# Side-chain edits to a minibinder modelled against SKA complex subunit 1

The target was SKA complex subunit 1 from Glires (rodents, rabbits and their relatives), possibly a single domain of it. The SKA complex helps couple kinetochores to spindle microtubules.

Target sequence: MKSRLTYCQINDIIKEINKAVVSKYKIMHQPKASMSSVKRNLYQRFINEETKDTKGHHFIVEADIKEFTALKVDKRFYVIMHILRHCHRLSEVRGGGLTRYVIT

Starting binder, 92 residues: EEEEEPGIEDIPEEALESLLERFREKVLPPDTENEIVSVVLGEEEPDGIPVLLALEIHARIEGKLYDVKAYFYYDPEEEEYGIKIVKRPLPQ

Here is the predicted structure of the unmutated complex.
Amino acid sequence: MKSRLTYCQINDIIKEINKAVVSKYKIMHQPKASMSSVKRNLYQRFINEETKDTKGHHFIVEADIKEFTALKVDKRFYVIMHILRHCHRLSEVRGGGLTRYVIT
Amino acid sequence: EEEEEPGIEDIPEEALESLLERFREKVLPPDTENEIVSVVLGEEEPDGIPVLLALEIHARIEGKLYDVKAYFYYDPEEEEYGIKIVKRPLPQ
């Protein structure tokens, strides 16, 4: 079996990743009084994931991709993420057993 | 060794990372302008040397534009994964 991802399909994946970034930080900038219990739980996770190495940078983790996009997080997804990283489309910050993706 | 349909999903993560690192070091040093043209998973059937992943990019290297194709394969004789890189100037 073969599958082919064209320039447009790769860009769609990047757009979905950027959508997750926007969705995360929209919640982080939302007034606390307007937050549902689901959003408050997400907000707590986002705060707990921050490190000194991520200060000043927007980042997401795999859970954000699962929460905010329709992308399947499978072995093919990880291959594509490796390619994107080595082609300078994103970078990684690791710590505490968690991989954080910084969009560049 | 898988005999029927070795796919990109069968490559160990550390092998893929190592081969991509070699590709990046050779073709995409920091600040290298590039465009990902295509990614093909599973190019050939197992009756030849299977190509597990074909990556095509356009990259500006030392001011010149190149078409760069990287073929990721499994070598059953050496029992290891490898990469073949073909770099060609794009037509002017």

The site comprised the target's N-terminal segment, its helix from Lys75 to Cys87, and the following loop. The binder's first strand paired with the N-terminal segment, and its first helix lay against the target helix. All structures and outcomes here came from prediction, not measurement. Each design was built on and compared with the reference, the best design up to that point.

## 1. Binder positions 41 and 53

With threonine in place of Leu41 and tyrosine in place of Leu53, the variant was predicted to bind worse. Leu41, on the first strand, had paired backbones with target Ser3 and packed against Arg76; threonine bonded to the Ser3 backbone but lost the packing. On the second strand, tyrosine only grazed target Ile83, which Leu53 had rested on. Either loss may have mattered, and the starting design remained the reference.

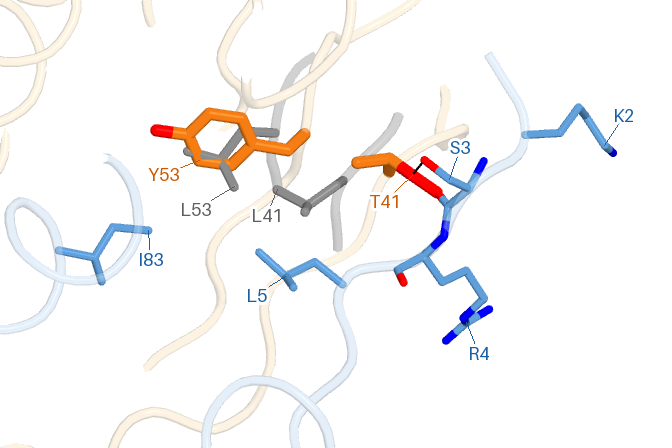
Binder Thr41 and Tyr53 near target Ser3, Leu5 and Ile83, with old side chains gray, new ones orange and target residues blue. Each close-up shows one of several predicted models, with close polar atoms joined by dashes; the discussion ignores those that don't recur across predictions.

## 2. Binder positions 20 and 28

For valine in place of Leu20 and tyrosine in place of Leu28, predicted affinity was severely compromised. Helix residue Leu20 had nestled against target His82, Ile83 and His86, while loop residue Leu28 had covered Cys87. The variant could not be placed reliably, so neither edit could be singled out, and both were dropped.

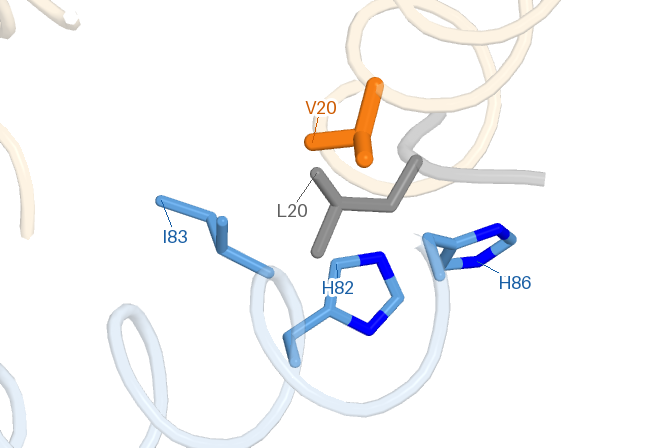
Valine in place of binder Leu20, with target His82, Ile83 and His86.

## 3. Binder positions 16 and 20

Methionine in place of Leu16, with lysine in place of Leu20, was expected to lose much affinity. Leu16 had lain against target Val79 and His82, one helical turn from Leu20. No trustworthy pose emerged, and neither edit was kept. A charge beside target Ile83 was plausibly costly, although methionine may have contributed.

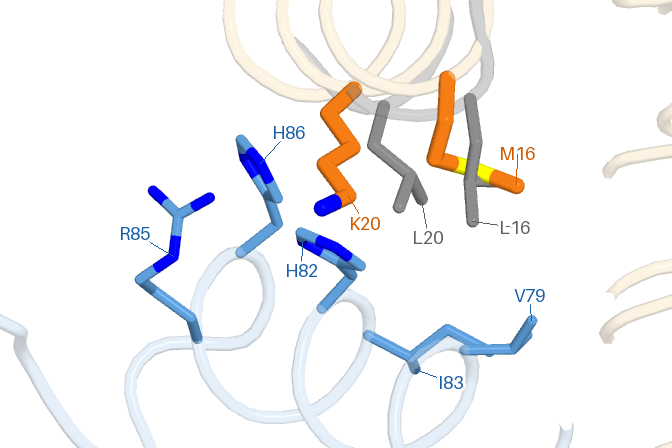
Binder Met16 and Lys20 overlaid on the earlier pose, near target Val79, His82, Ile83 and His86.

## 4. Binder position 21

Modelled binding with serine in place of Glu21 was about the same. Both side chains only brushed target His86 from the binder helix. Binder Arg24 lost its hydrogen bond to that histidine, apparently at little cost. The reference stood.

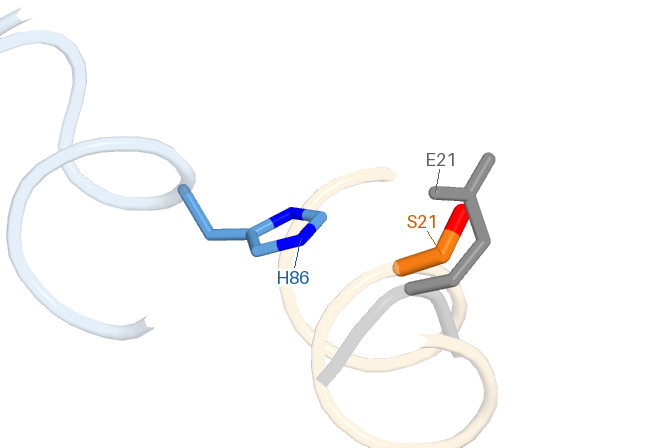
Serine in place of binder Glu21, beside target His86.

## 5. Binder position 21

Next to the reference, the variant with glutamine in place of Glu21 was predicted to bind about equally well. The neutral amide was as marginal to target His86 as the acid had been, suggesting that charge mattered little here. Glu21 stayed.

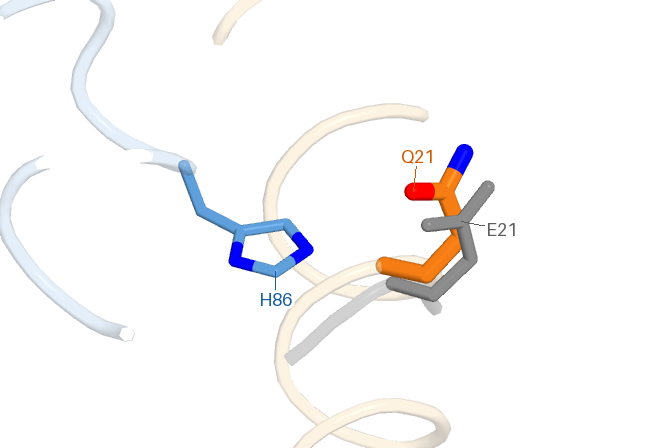
Glutamine in place of binder Glu21, beside target His86.

## 6. Binder positions 11 and 43

Methionine in place of Ile11, together with proline in place of Glu43, gave a better prediction than the reference. Both lay in loops. Ile11 had made no consistent contact, whereas the Met11 backbone hydrogen-bonded to target Lys75. Proline packed against target Lys2, which glutamate had hardly reached, and its ring may have stiffened the loop. Both edits entered the new reference.

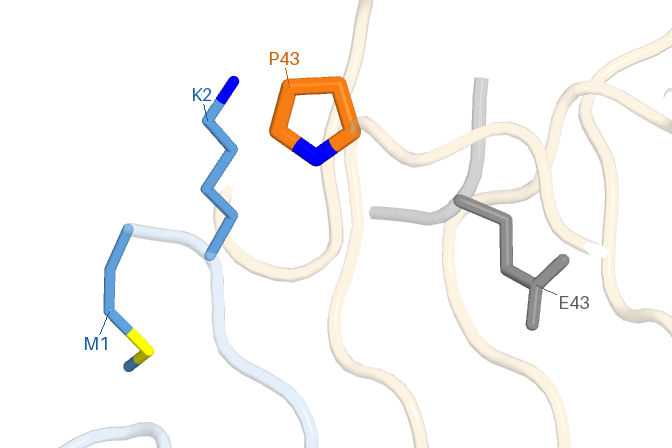
Proline in place of binder Glu43, with target Met1 and Lys2.

## 7. Binder position 28

The variant with arginine in place of Leu28 was predicted to bind far worse and was discarded. Leucine had packed on target Cys87 and bonded through its backbone to His88; arginine held no lasting contact. Binder Arg24 and Pro29 also lost contacts with His88, and Asn34 lost its bond to the Cys87 backbone. A nonpolar side chain here appeared to anchor the surrounding loop.

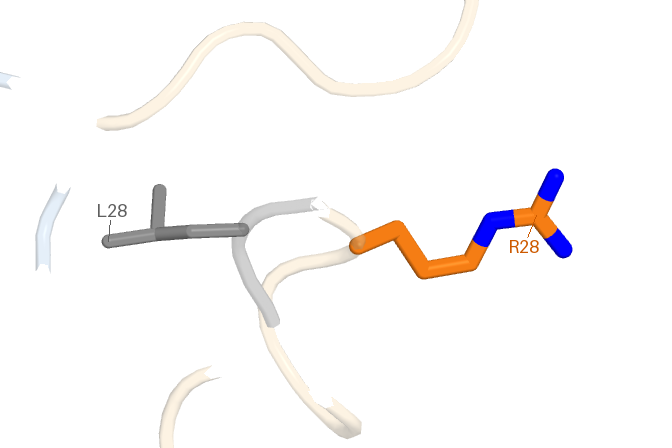
Arginine in place of binder Leu28, with the old binder overlaid on the new pose.

## 8. Binder positions 34 and 41

With tyrosine in place of Asn34 and lysine in place of Leu41, predicted affinity fell sharply. Asn34, on the first strand, had hydrogen-bonded to target Arg89 and the Cys87 backbone. Tyrosine may have been too bulky there, and lysine may have been repelled by target Arg76, but the pose was too uncertain to tell. Both were set aside.

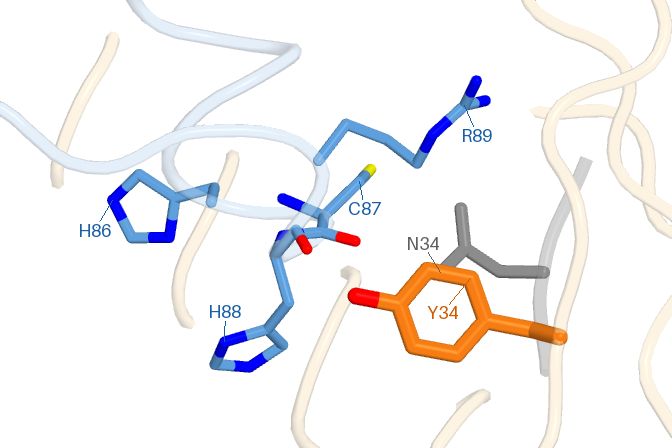
Tyrosine in place of binder Asn34, near target His86, Cys87, His88 and Arg89.

## 9. Binder positions 28 and 41

Isoleucine in place of Leu28, with alanine in place of Leu41, was expected to lose much affinity. Isoleucine preserved leucine's contacts. Alanine touched target Leu5 but gave up Ser3 and Arg76, and the binder strand also lost its backbone bonds to Leu5 and Tyr7 and its packing on Tyr7. This suggested, without isolating it, that the small residue at 41 loosened the strand. Neither edit was retained.

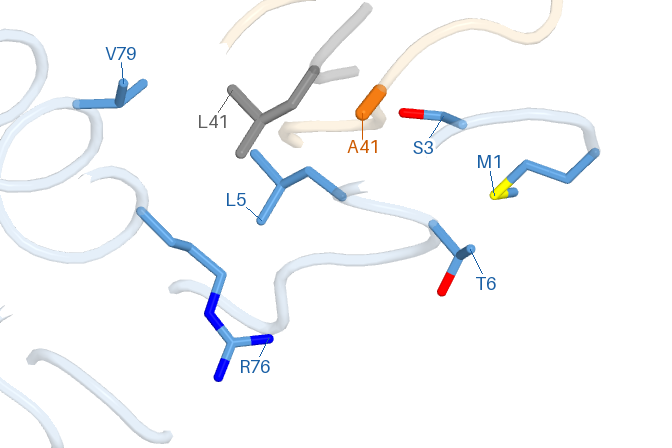
Alanine in place of binder Leu41, near target Ser3, Leu5, Arg76 and Val79.

## 10. Binder position 13

Computed binding with methionine in place of Glu13 was essentially unchanged. Glutamate, on the helix, had hydrogen-bonded to and packed against target His82. Methionine traded the bond for wider packing across Lys75, Tyr78, Val79 and His82, while the backbones of binder Ile8 and Glu9 gained bonds to Lys75. The changes may have offset each other, and Glu13 stayed.

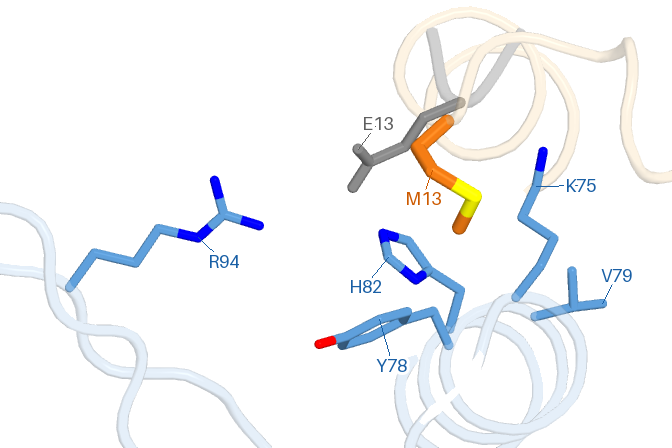
Methionine in place of binder Glu13, with target Lys75, Tyr78, Val79 and His82.

## 11. Binder positions 29 and 41

Next to the reference, the variant with alanine in place of Pro29 and valine in place of Leu41 was predicted to bind far worse. The loop lost the backbone bond from position 29 to target His88, as well as Arg24's packing there. Valine still paired with target Ser3 and packed on it, but no longer on Arg76. A floppier loop or a shorter side chain could have been responsible; both edits were dropped.

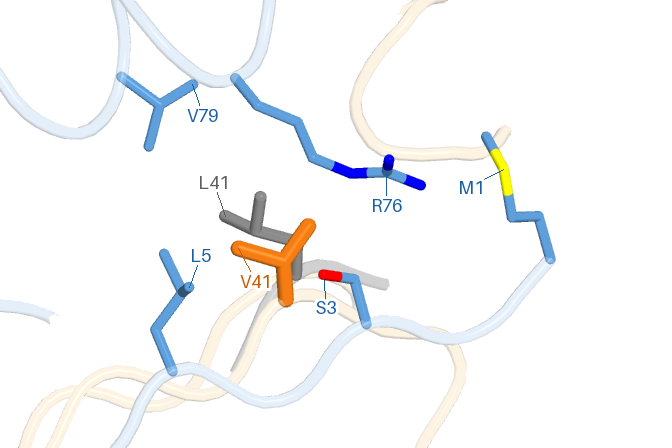
Valine in place of binder Leu41, near target Ser3, Leu5, Arg76 and Val79.

## 12. Binder position 36

Threonine in place of Ile36 gave a far worse prediction and was not kept. Isoleucine had packed from the first strand against target Ile10 and Cys87, and the variant had no dependable pose. Threonine is also β-branched but is smaller and polar, so this patch probably required hydrophobic bulk.

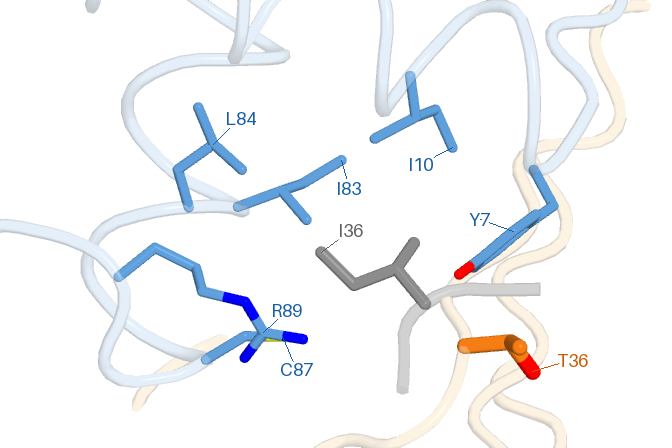
Binder Thr36 overlaid on the earlier pose, near target Ile10, Ile83, Cys87 and Arg89.

## 13. Binder position 11

The variant with isoleucine in place of Met11, restoring the original residue, was predicted to bind about as well. The backbone bond to target Lys75 persisted, binder Glu13 gained a salt bridge to Arg94, and binder Glu44 engaged Ser3. Methionine thus seemed dispensable, pointing to Pro43 as the source of the gain in design 6. The reference kept Met11.

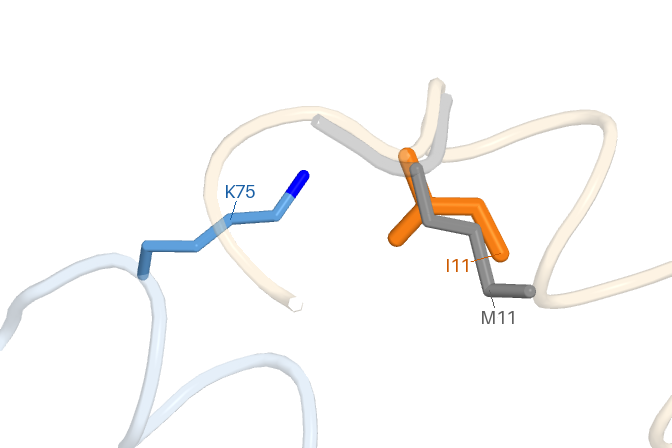
Isoleucine in place of binder Met11, beside target Lys75.

## 14. Binder position 39

With isoleucine in place of Val39, predicted affinity improved. This strand residue kept its backbone pairing with target Leu5 and its packing on Ile10 and Ile83, while exchanging contact with Ile80 for packing on Leu5. Binder Glu13 also bridged to target Arg94, and Ile36 packed on Arg89. The extra carbon probably filled the hydrophobic space better while still suiting a strand. This design became the reference.

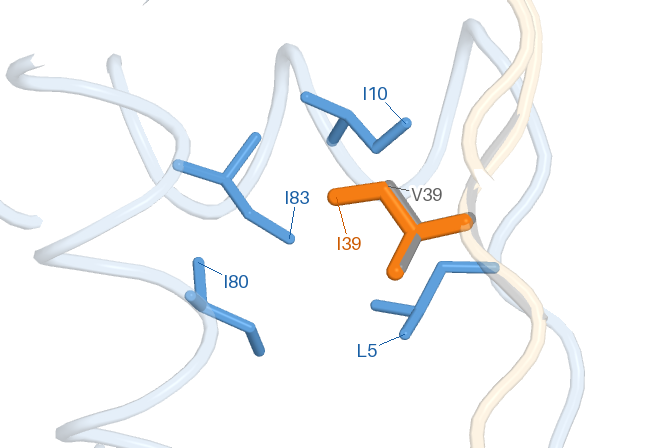
Isoleucine in place of binder Val39, among target Leu5, Ile10, Ile80 and Ile83.

## 15. Binder position 8

Leucine in place of Ile8 was expected to leave affinity roughly level. Either isomer packed on target Val79 from the N-terminal loop. Binder Arg24 and Pro29 lost contacts with target His88 without evident penalty. Ile8 was retained.

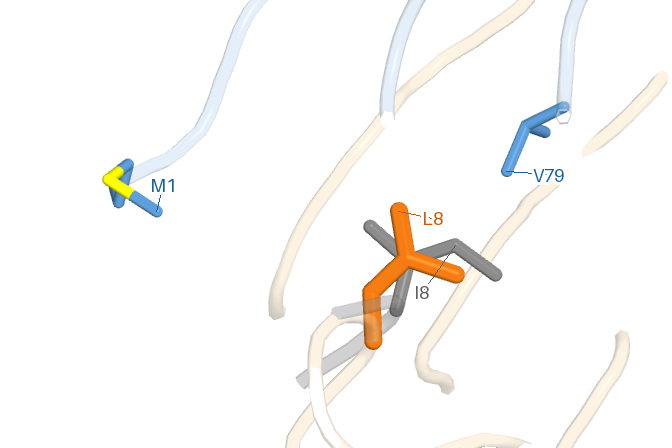
Leucine in place of binder Ile8, with target Met1 and Val79.

## 16. Binder positions 40 and 41

Modelled binding with glutamate in place of Val40 and phenylalanine in place of Leu41 was stronger. Glutamate packed on target Arg4 as valine had, adding a complementary charge but no modelled salt bridge. Phenylalanine kept leucine's pairing with target Ser3 and packing on Arg76 and Val79, and also reached Ile80. The larger ring may have filled this space better, though the edits were not tested separately. Both were carried forward.

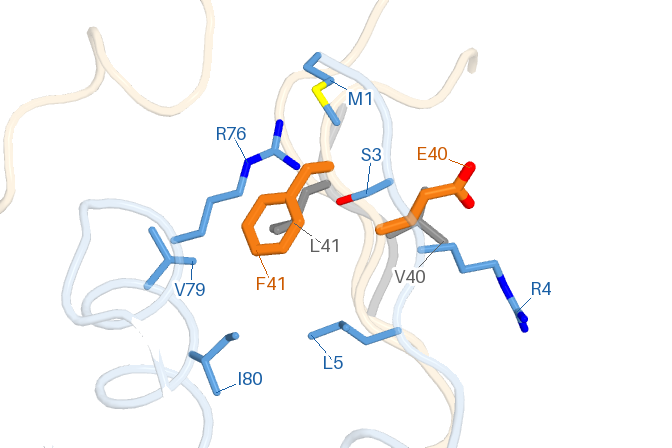
Binder Glu40 and Phe41, near target Ser3, Arg4, Arg76, Val79 and Ile80.

## 17. Binder positions 3 and 8

Next to the reference, the variant with phenylalanine in place of Glu3 and leucine in place of Ile8 was predicted to bind about equally well. Loop position 3 made no stable contact with either residue, and position 8 stayed on target Val79. Binder Phe41 gained packing on target Leu5, while Leu53 lost it on Ile83. Neither edit was adopted.

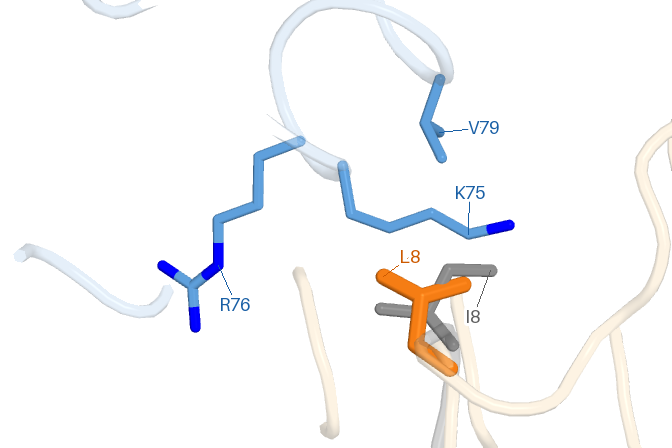
Leucine in place of binder Ile8, near target Lys75, Arg76 and Val79.

## 18. Binder position 34

Proline in place of Asn34 gave a worse prediction and was dropped. Lacking both a backbone NH and a polar side chain, proline packed on target Cys87 but replaced none of asparagine's hydrogen bonds to Cys87 and Arg89. Binder Leu28 also lost its bond to His88, and Ile36 its packing on Arg89. The asparagine probably helped secure this end of the interface.

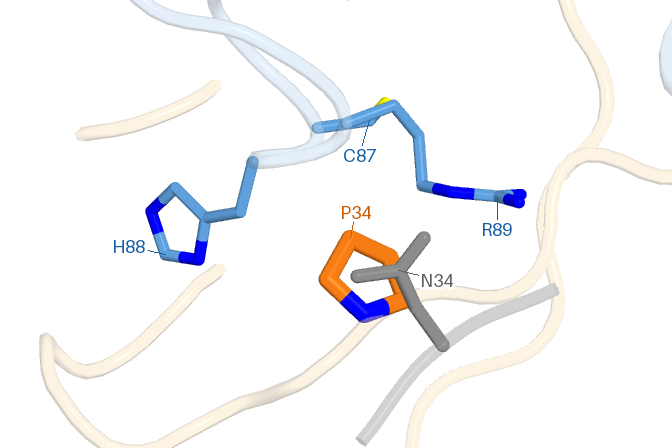
Proline in place of binder Asn34, with target Cys87, His88 and Arg89.

## What the predictions favored

Design 16 was best overall, with a confidently modelled interface and far better predicted binding than the start. It carried Met11, Ile39, Glu40, Phe41 and Pro43, although Pro43's packing on target Lys2 was no longer among its contacts.

Final binder: EEEEEPGIEDMPEEALESLLERFREKVLPPDTENEIVSIEFGPEEPDGIPVLLALEIHARIEGKLYDVKAYFYYDPEEEEYGIKIVKRPLPQ

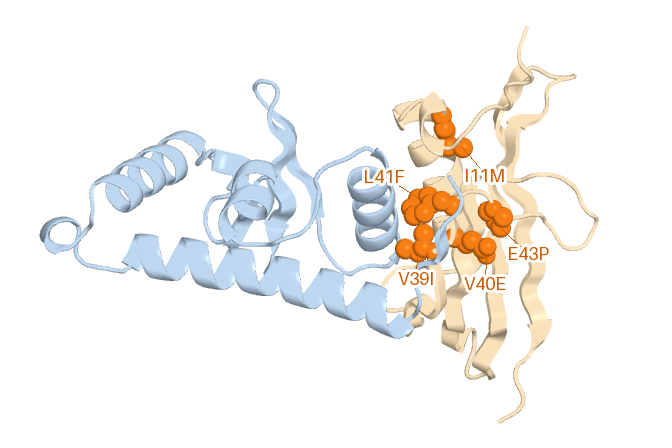
The final complex, with the target pale blue, the binder pale orange and side chains that differ from the start as orange spheres.

The predictions favored a binder strand paired with target Ser3, Leu5 and Tyr7 and bearing substantial hydrophobic side chains: isoleucine at 36 against Ile10 and Cys87, isoleucine at 39 against Leu5, Ile10 and Ile83, and phenylalanine at 41, tested only with Glu40, against Arg76, Val79 and Ile80. Proline appeared helpful at 43. Binder leucines 16, 20, 53 and 55 covered the target helix, flanked by polar contacts from Glu13, Glu17 and Arg24, although the evidence for keeping Leu16, Leu20 and Leu53 came only from paired edits. Near target Cys87 to Arg89, the models preferred a nonpolar residue at binder position 28 and a hydrogen-bonding asparagine at 34.

Binder positions 3, 8, 11, 13 and 21 tolerated the alternatives tried. The clearest edits to avoid were arginine at 28, proline at 34 and threonine at 36. Every design with a smaller or charged residue at 41, or with Leu20 replaced, was also predicted to bind worse, always alongside a second edit.